Interviewer: The starting design is a 63-residue minibinder with this sequence: GNNNGMSPESKIISIIITIARTEYNYRVALEEHEEGILTDQQTRDRIKIIFEEAIDKIRETLQ

Its target is a Fur family ferric uptake transcriptional regulator from Anaerolineae, possibly just one domain of it: MRASSVTNEILDILKKEHDHLTEVEIYEAVKFKFTAVNHSTVYRALRRLVDDGQVSITDIGRGAQVFELVAGEPHHHLVCQNCGKIINLKDGSVEELFDKIEDNHHFKVITKHLALFGYCQACQKKMGE

The two are predicted to dock like this:
Amino acid sequence: MRASSVTNEILDILKKEHDHLTEVEIYEAVKFKFTAVNHSTVYRALRRLVDDGQVSITDIGRGAQVFELVAGEPHHHLVCQNCGKIINLKDGSVEELFDKIEDNHHFKVITKHLALFGYCQACQKKMGE
Amino acid sequence: GNNNGMSPESKIISIIITIARTEYNYRVALEEHEEGILTDQQTRDRIKIIFEEAIDKIRETLQ
Repeated sequence: MRASSVTNEILDILKKEHDHLTEVEIYEAVKFKFTAVNHSTVYRALRRLVDDGQVSITDIGRGAQVFELVAGEPHHHLVCQNCGKIINLKDGSVEELFDKIEDNHHFKVITKHLALFGYCQACQKKMGE
Repeated sequence: GNNNGMSPESKIISIIITIARTEYNYRVALEEHEEGILTDQQTRDRIKIIFEEAIDKIRETLQ
């Protein structure tokens, strides 16, 4: 199966941004170079990349999804359900959890992008009022 | 100097992504206001933060 120029551009954008992006963000970036592209073409290319294991998809609530490259360092997230803030976990807490699960269940965890849903400190303060 | 190493094209693409994210966050704030989740004042405060963060990101990209 031949890779499309849209597929290659999506991979280039995700590589250069070093961040999670929604479909709309990817679409707008791709459309800058490929002005005739439509949403369905970009979404199908994204789905192929996810199915092929090159891109990871994470639900962030409210029907929104974000996409990231699978290759590279693991990125795990906290997603605030009230304000939508996404916090990158870099302190090793998820890796410790995965290690415990692997040891207890003799299972190799390959998850690169775990999202945990909750409430950030600012939103917790407002809720405690 | 150009310490971030971005080409002019890559800077433009980054700004496009920032604008798209800002439009999404603005729309969500309006929806939450219509749903009664945010008061008038909370909505104004949230919109201010959304655009302040967008401007900061664009300024950072252009450095």

How does the binder sit?

Designer: The prediction gives it no reliable placement on the target. All structures and outcomes here are computed, so the verdicts reflect predicted interfaces and not measured affinities. Each round is compared with the baseline, the best design so far.

Interviewer: Round one is R21->M, in the binder's first helix. What happens?

Designer: Without a settled pose, R21 has no contacts to name. The replacement ranks lower. Methionine keeps a long side chain but drops the charge, and the placement stays uncertain.

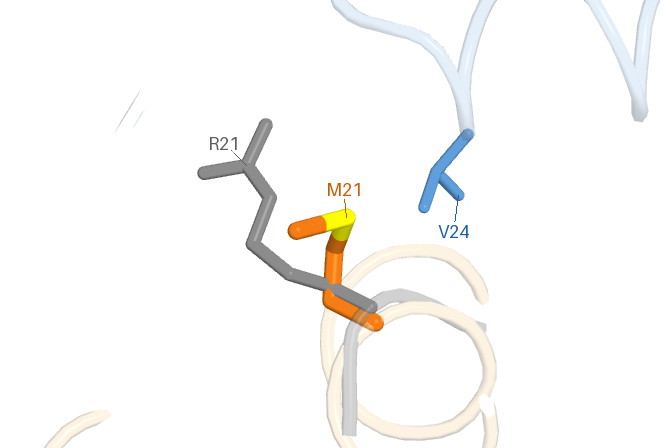
R21->M near target V24, with the old binder laid onto the new pose, the old side chain gray, the new one orange and target residues blue. In every panel, a dashed line is a polar contact in that particular model; only those that persist from model to model count as bonds in the text.

Interviewer: And R21->T?

Designer: It also ranks lower. Threonine is short and branched, a poor helix former, but there is still no dependable pose to explain the result.

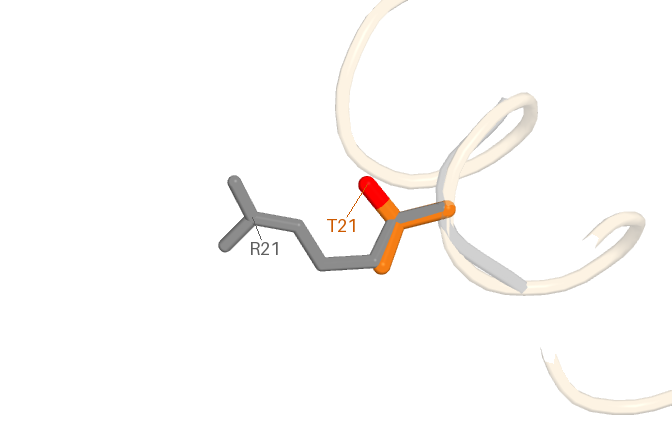
R21->T with the old binder laid onto the new pose and no target residue close enough to draw.

Interviewer: What about R21->N?

Designer: That is predicted to impair binding, and the binder remains unplaced. All three replacements remove a positive charge, so the charge may matter. R21 stays.

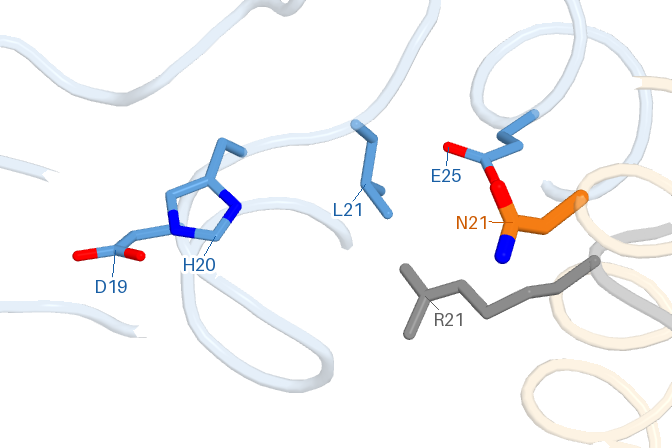
R21->N with target D19, H20, L21 and E25.

Interviewer: How does I13->M fare, earlier in that helix?

Designer: I13 has no established partner either, and the variant underperforms in silico. Methionine is still hydrophobic, though more flexible. With the pose unresolved, contacts offer no explanation.

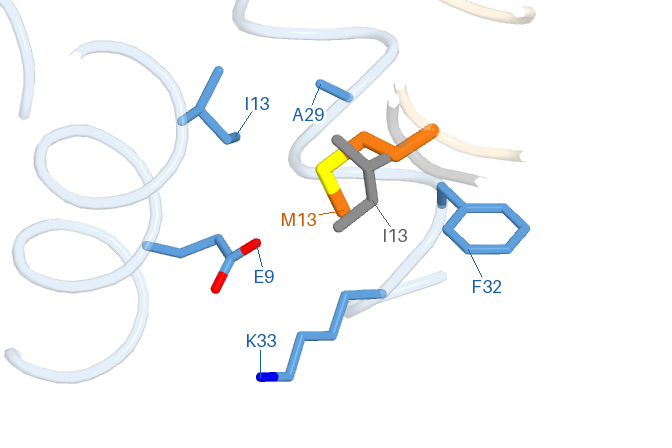
I13->M with target E9, I13, A29, F32 and K33.

Interviewer: Round five pairs S14->R in the first helix with R46->K in the second.

Designer: Neither old residue has a known contact. The pair ranks far higher and becomes the baseline, now with a credible pose. R14 packs against the target's helical E17, forms a salt bridge with it, and hydrogen bonds to the backbone of target K16. K46 makes no lasting contact. Arginine's reach and charge make R14 the likelier contributor, but the two replacements aren't separated.

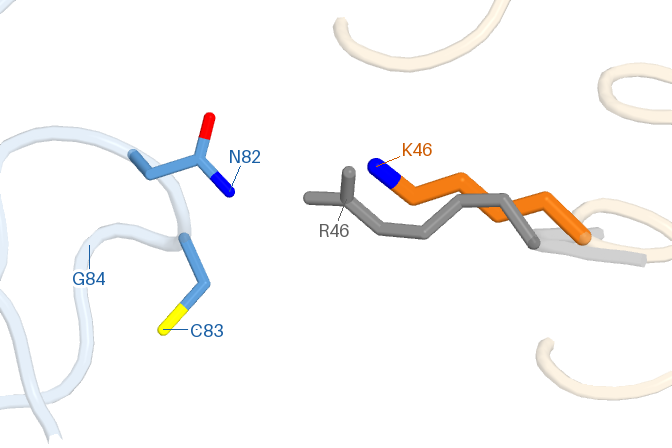
R46->K with target N82, C83 and G84.

Interviewer: What does E31->Y do, further along the first helix?

Designer: E31 forms a salt bridge with R62, in a target loop. With tyrosine, the modelled interaction gets weaker. Y31 finds no stable partner, and binder V28 and E35 also lose R62, although binder I17 gains packing against target E25. The acid probably helps hold that loop against the helix.

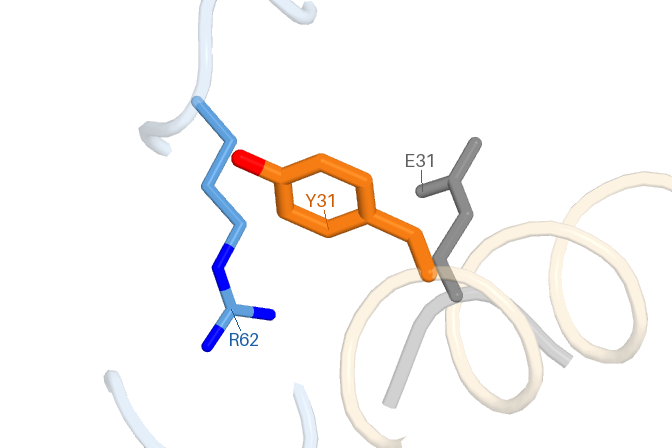
E31->Y with target R62.

Interviewer: And Y24->E, in the same helix?

Designer: Y24 rests against I60 and A64, in the target's strands. The replacement ranks far lower, and the pose becomes unreliable. A negative charge probably suits that nonpolar patch badly, especially with the target's acidic E25 nearby.

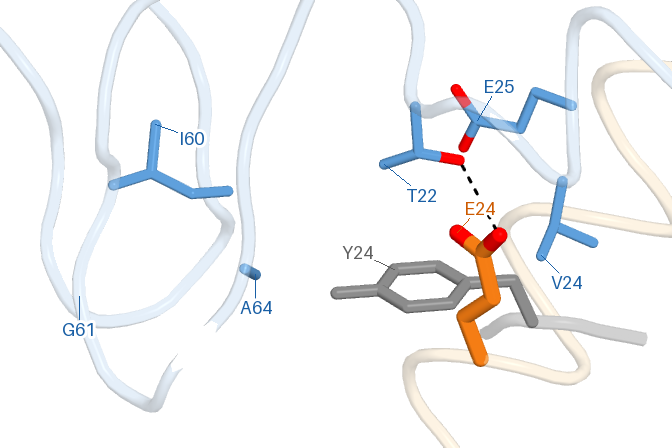
Y24->E with target T22, V24, E25, I60, G61 and A64.

Interviewer: What happens with E35->I?

Designer: E35, at the end of the first helix, also forms a salt bridge with target R62. The change is predicted to impair binding. Isoleucine makes no persistent contact, and binder E31 loses its bridge too, suggesting that the two acids hold the arginine together.

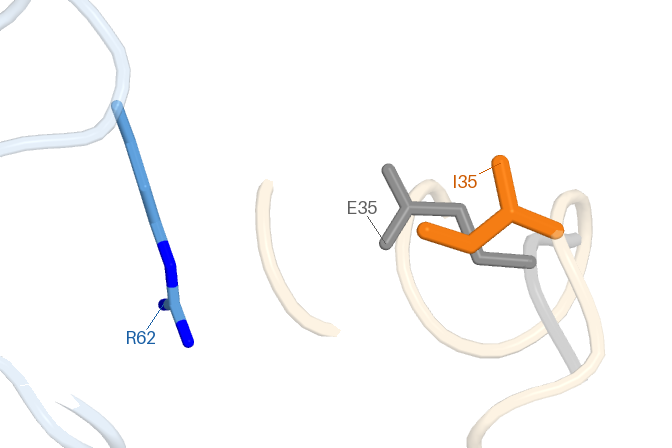
E35->I with target R62.

Interviewer: And E35->Y, replacing that same bridging acid?

Designer: It underperforms in silico as well. The E31 bridge survives this time, but Y35 has no steady partner. Both results fit a need for negative charge here.

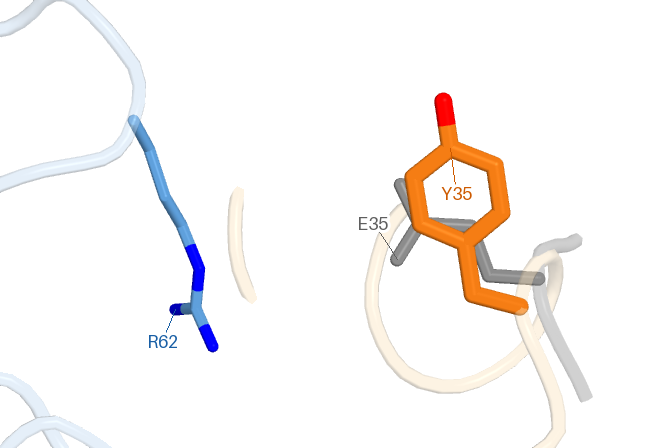
E35->Y with target R62.

Interviewer: Round ten is I37->K, in the loop between the binder's helices.

Designer: I37 only grazes target R62. Lysine ranks higher and joins the baseline. It puts a positive charge near R62, which would ordinarily repel, so the contacts don't explain the gain.

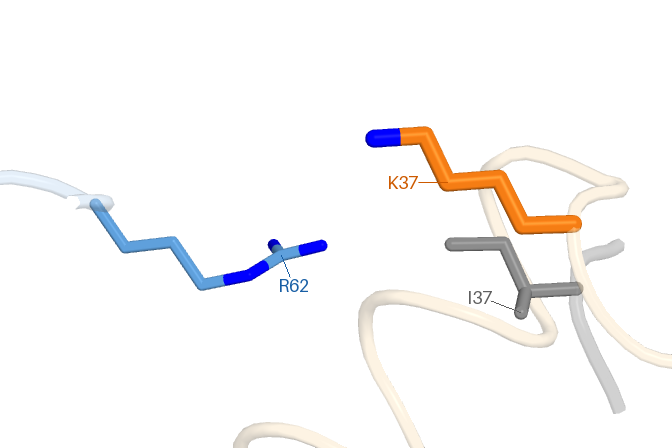
I37->K with target R62.

Interviewer: How about Y24->F together with V28->N?

Designer: Y24 lies against target I60 and A64, while V28, a helical turn along, leans on target R62. The modelled interaction is essentially unchanged, and the baseline stays. F24 keeps both contacts, while N28 just brushes R62. The tyrosine hydroxyl looks dispensable, though the two replacements could offset each other.

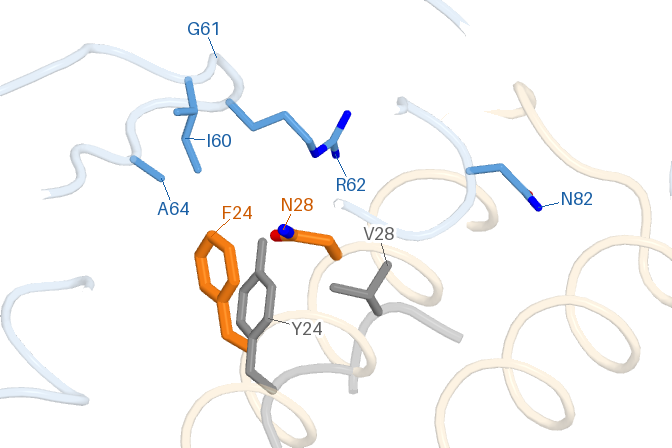
Y24->F and V28->N with target I60, G61, R62, A64 and N82.

Interviewer: What comes of E31->K?

Designer: E31 still bridges to target R62, and with lysine the modelled interaction gets weaker. K31 has no stable contact, binder E35 and K37 lose their contacts with R62, and binder Y24 loses target I60. Repulsion may contribute, but neutral tyrosine also ranks lower here, so the missing acid is the likely common cause.

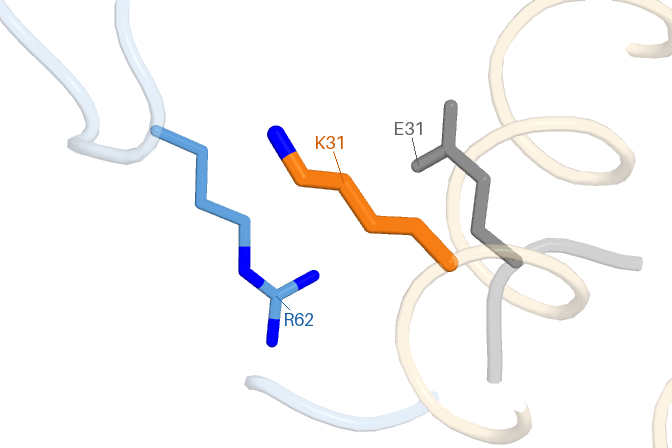
E31->K with target R62.

Interviewer: Round thirteen combines V28->P and E32->L, both in the first helix.

Designer: V28 packs against target R62, and E32 lightly contacts target R62 and N82. Together the replacements are predicted to impair binding severely. P28 still meets R62, but L32 has no steady partner, both salt bridges to R62 vanish, and binder K37 is no longer near it. Proline may distort the helix, though losing the acid at 32 could matter too.

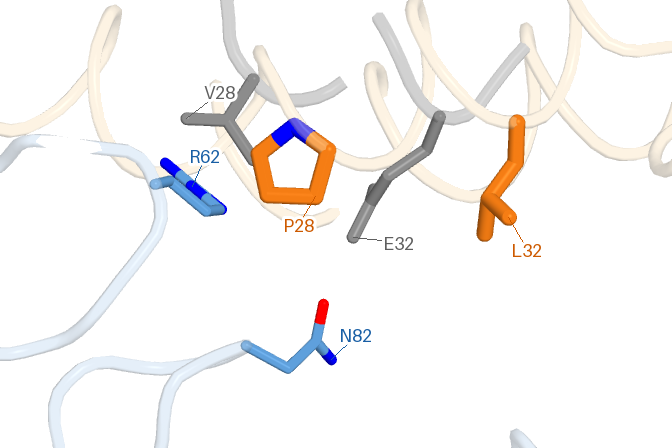
V28->P and E32->L with target R62 and N82.

Interviewer: What about R21->Q?

Designer: In this baseline, R21 packs against the target's helical E25, forms a salt bridge with it, and hydrogen bonds to the backbone of H20 in a target loop. Glutamine ranks far lower, leaving no trustworthy pose. It can donate hydrogen bonds but lacks arginine's charge and reach, which probably anchor the helix.

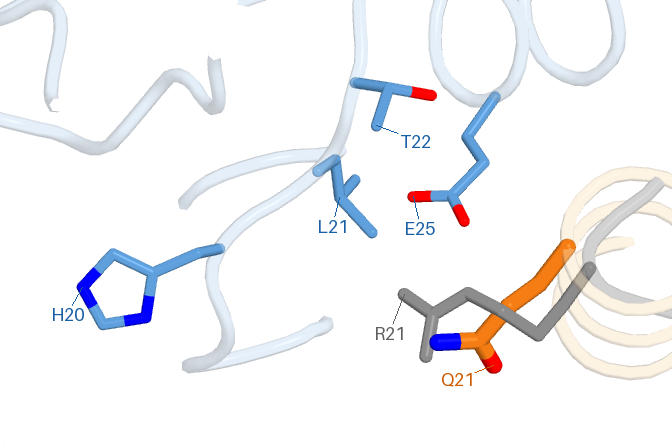
R21->Q with target H20, L21, T22 and E25.

Interviewer: And R14->Q with Y24->F?

Designer: R14 engages target E17 and the K16 backbone, and Y24 covers target I60 and A64. The pair underperforms badly in silico, and the binder loses its defined placement. Since F24 is tolerated alongside N28, I suspect the loss of R14, but that replacement isn't tested alone.

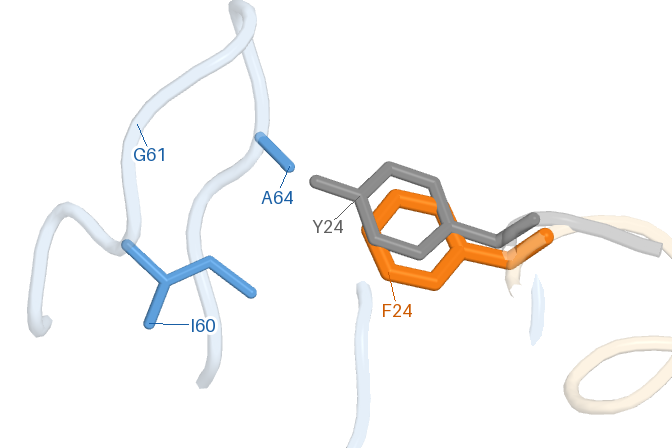
Y24->F with target I60, G61 and A64.

Interviewer: How does R21->H compare?

Designer: It replaces the arginine holding target E25 and the H20 backbone, and the modelled interaction gets weaker. Histidine packs against E25 and hydrogen bonds to it, but both the salt bridge and the backbone bond are gone. Like every replacement tried here, it is shorter than arginine and lacks a dependable positive charge, which probably explains the pattern.

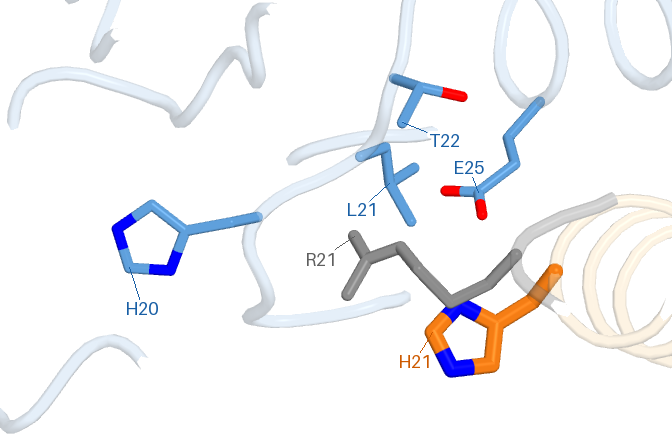
R21->H with target H20, L21, T22 and E25.

Interviewer: What does Y24->R do?

Designer: It removes the ring lying against target I60 and A64, and it outperforms the baseline in silico, so it is kept. R24 still packs against I60 but no longer A64, so the contacts alone don't explain the gain. Its long stem may supply the packing while its charge suits the nearby acidic surface. That would fit the result with glutamate, though R24 forms no salt bridge.

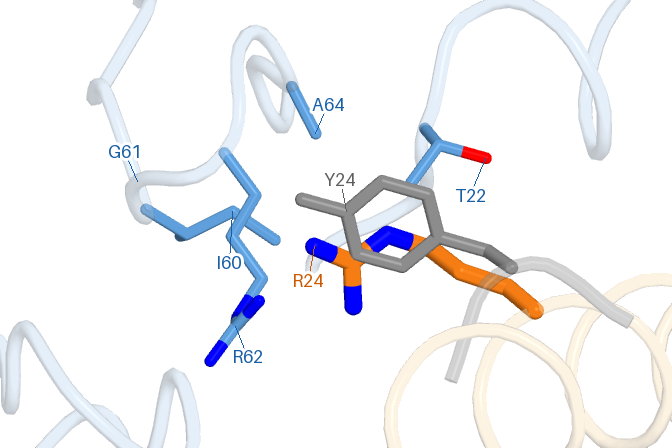
Y24->R with target T22, I60, G61, R62 and A64.

Interviewer: Which design is best overall?

Designer: The one carrying S14->R, Y24->R, I37->K and R46->K, which ranks far higher than the start and has a confidently predicted interface: GNNNGMSPESKIIRIIITIARTERNYRVALEEHEEGKLTDQQTRDKIKIIFEEAIDKIRETLQ

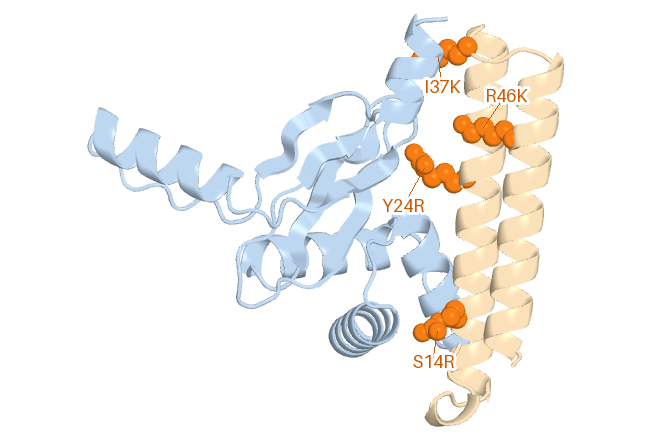
The whole final complex, with the target pale blue, the binder pale orange and side chains that differ from the start as orange spheres.

Interviewer: So what does this target want from a binder?

Designer: The predictions favor one long helix with positive charge in its middle and negative charge at its far end. Binder R14 pairs with target E17 and the K16 backbone. Binder R21 reaches the H20 backbone and E25, and in the final model also bridges to D19.

Beside them runs a nonpolar stripe, where binder I12, I13 and I16 meet target F32, and I17 and A20 lie against target E25, with I17 also reaching L21 and A29. Of these only I13 is varied, before any pose emerges, so their importance is inferred from the model.

Position 24 favors a side chain that can pack against target I60, with arginine ranking highest. Beyond it, binder V28 supports target R62 while E31 and E35 pair with its charge. Lysine is favored at 37 and hydrogen bonds to target N82 in the final model, although that bond isn't shown to cause its benefit.

The predictions argue against replacing R21, putting an acid at 24, or removing either acid that holds R62. Losing R14 and placing proline within the helix also look costly, though both judgments rest on paired replacements.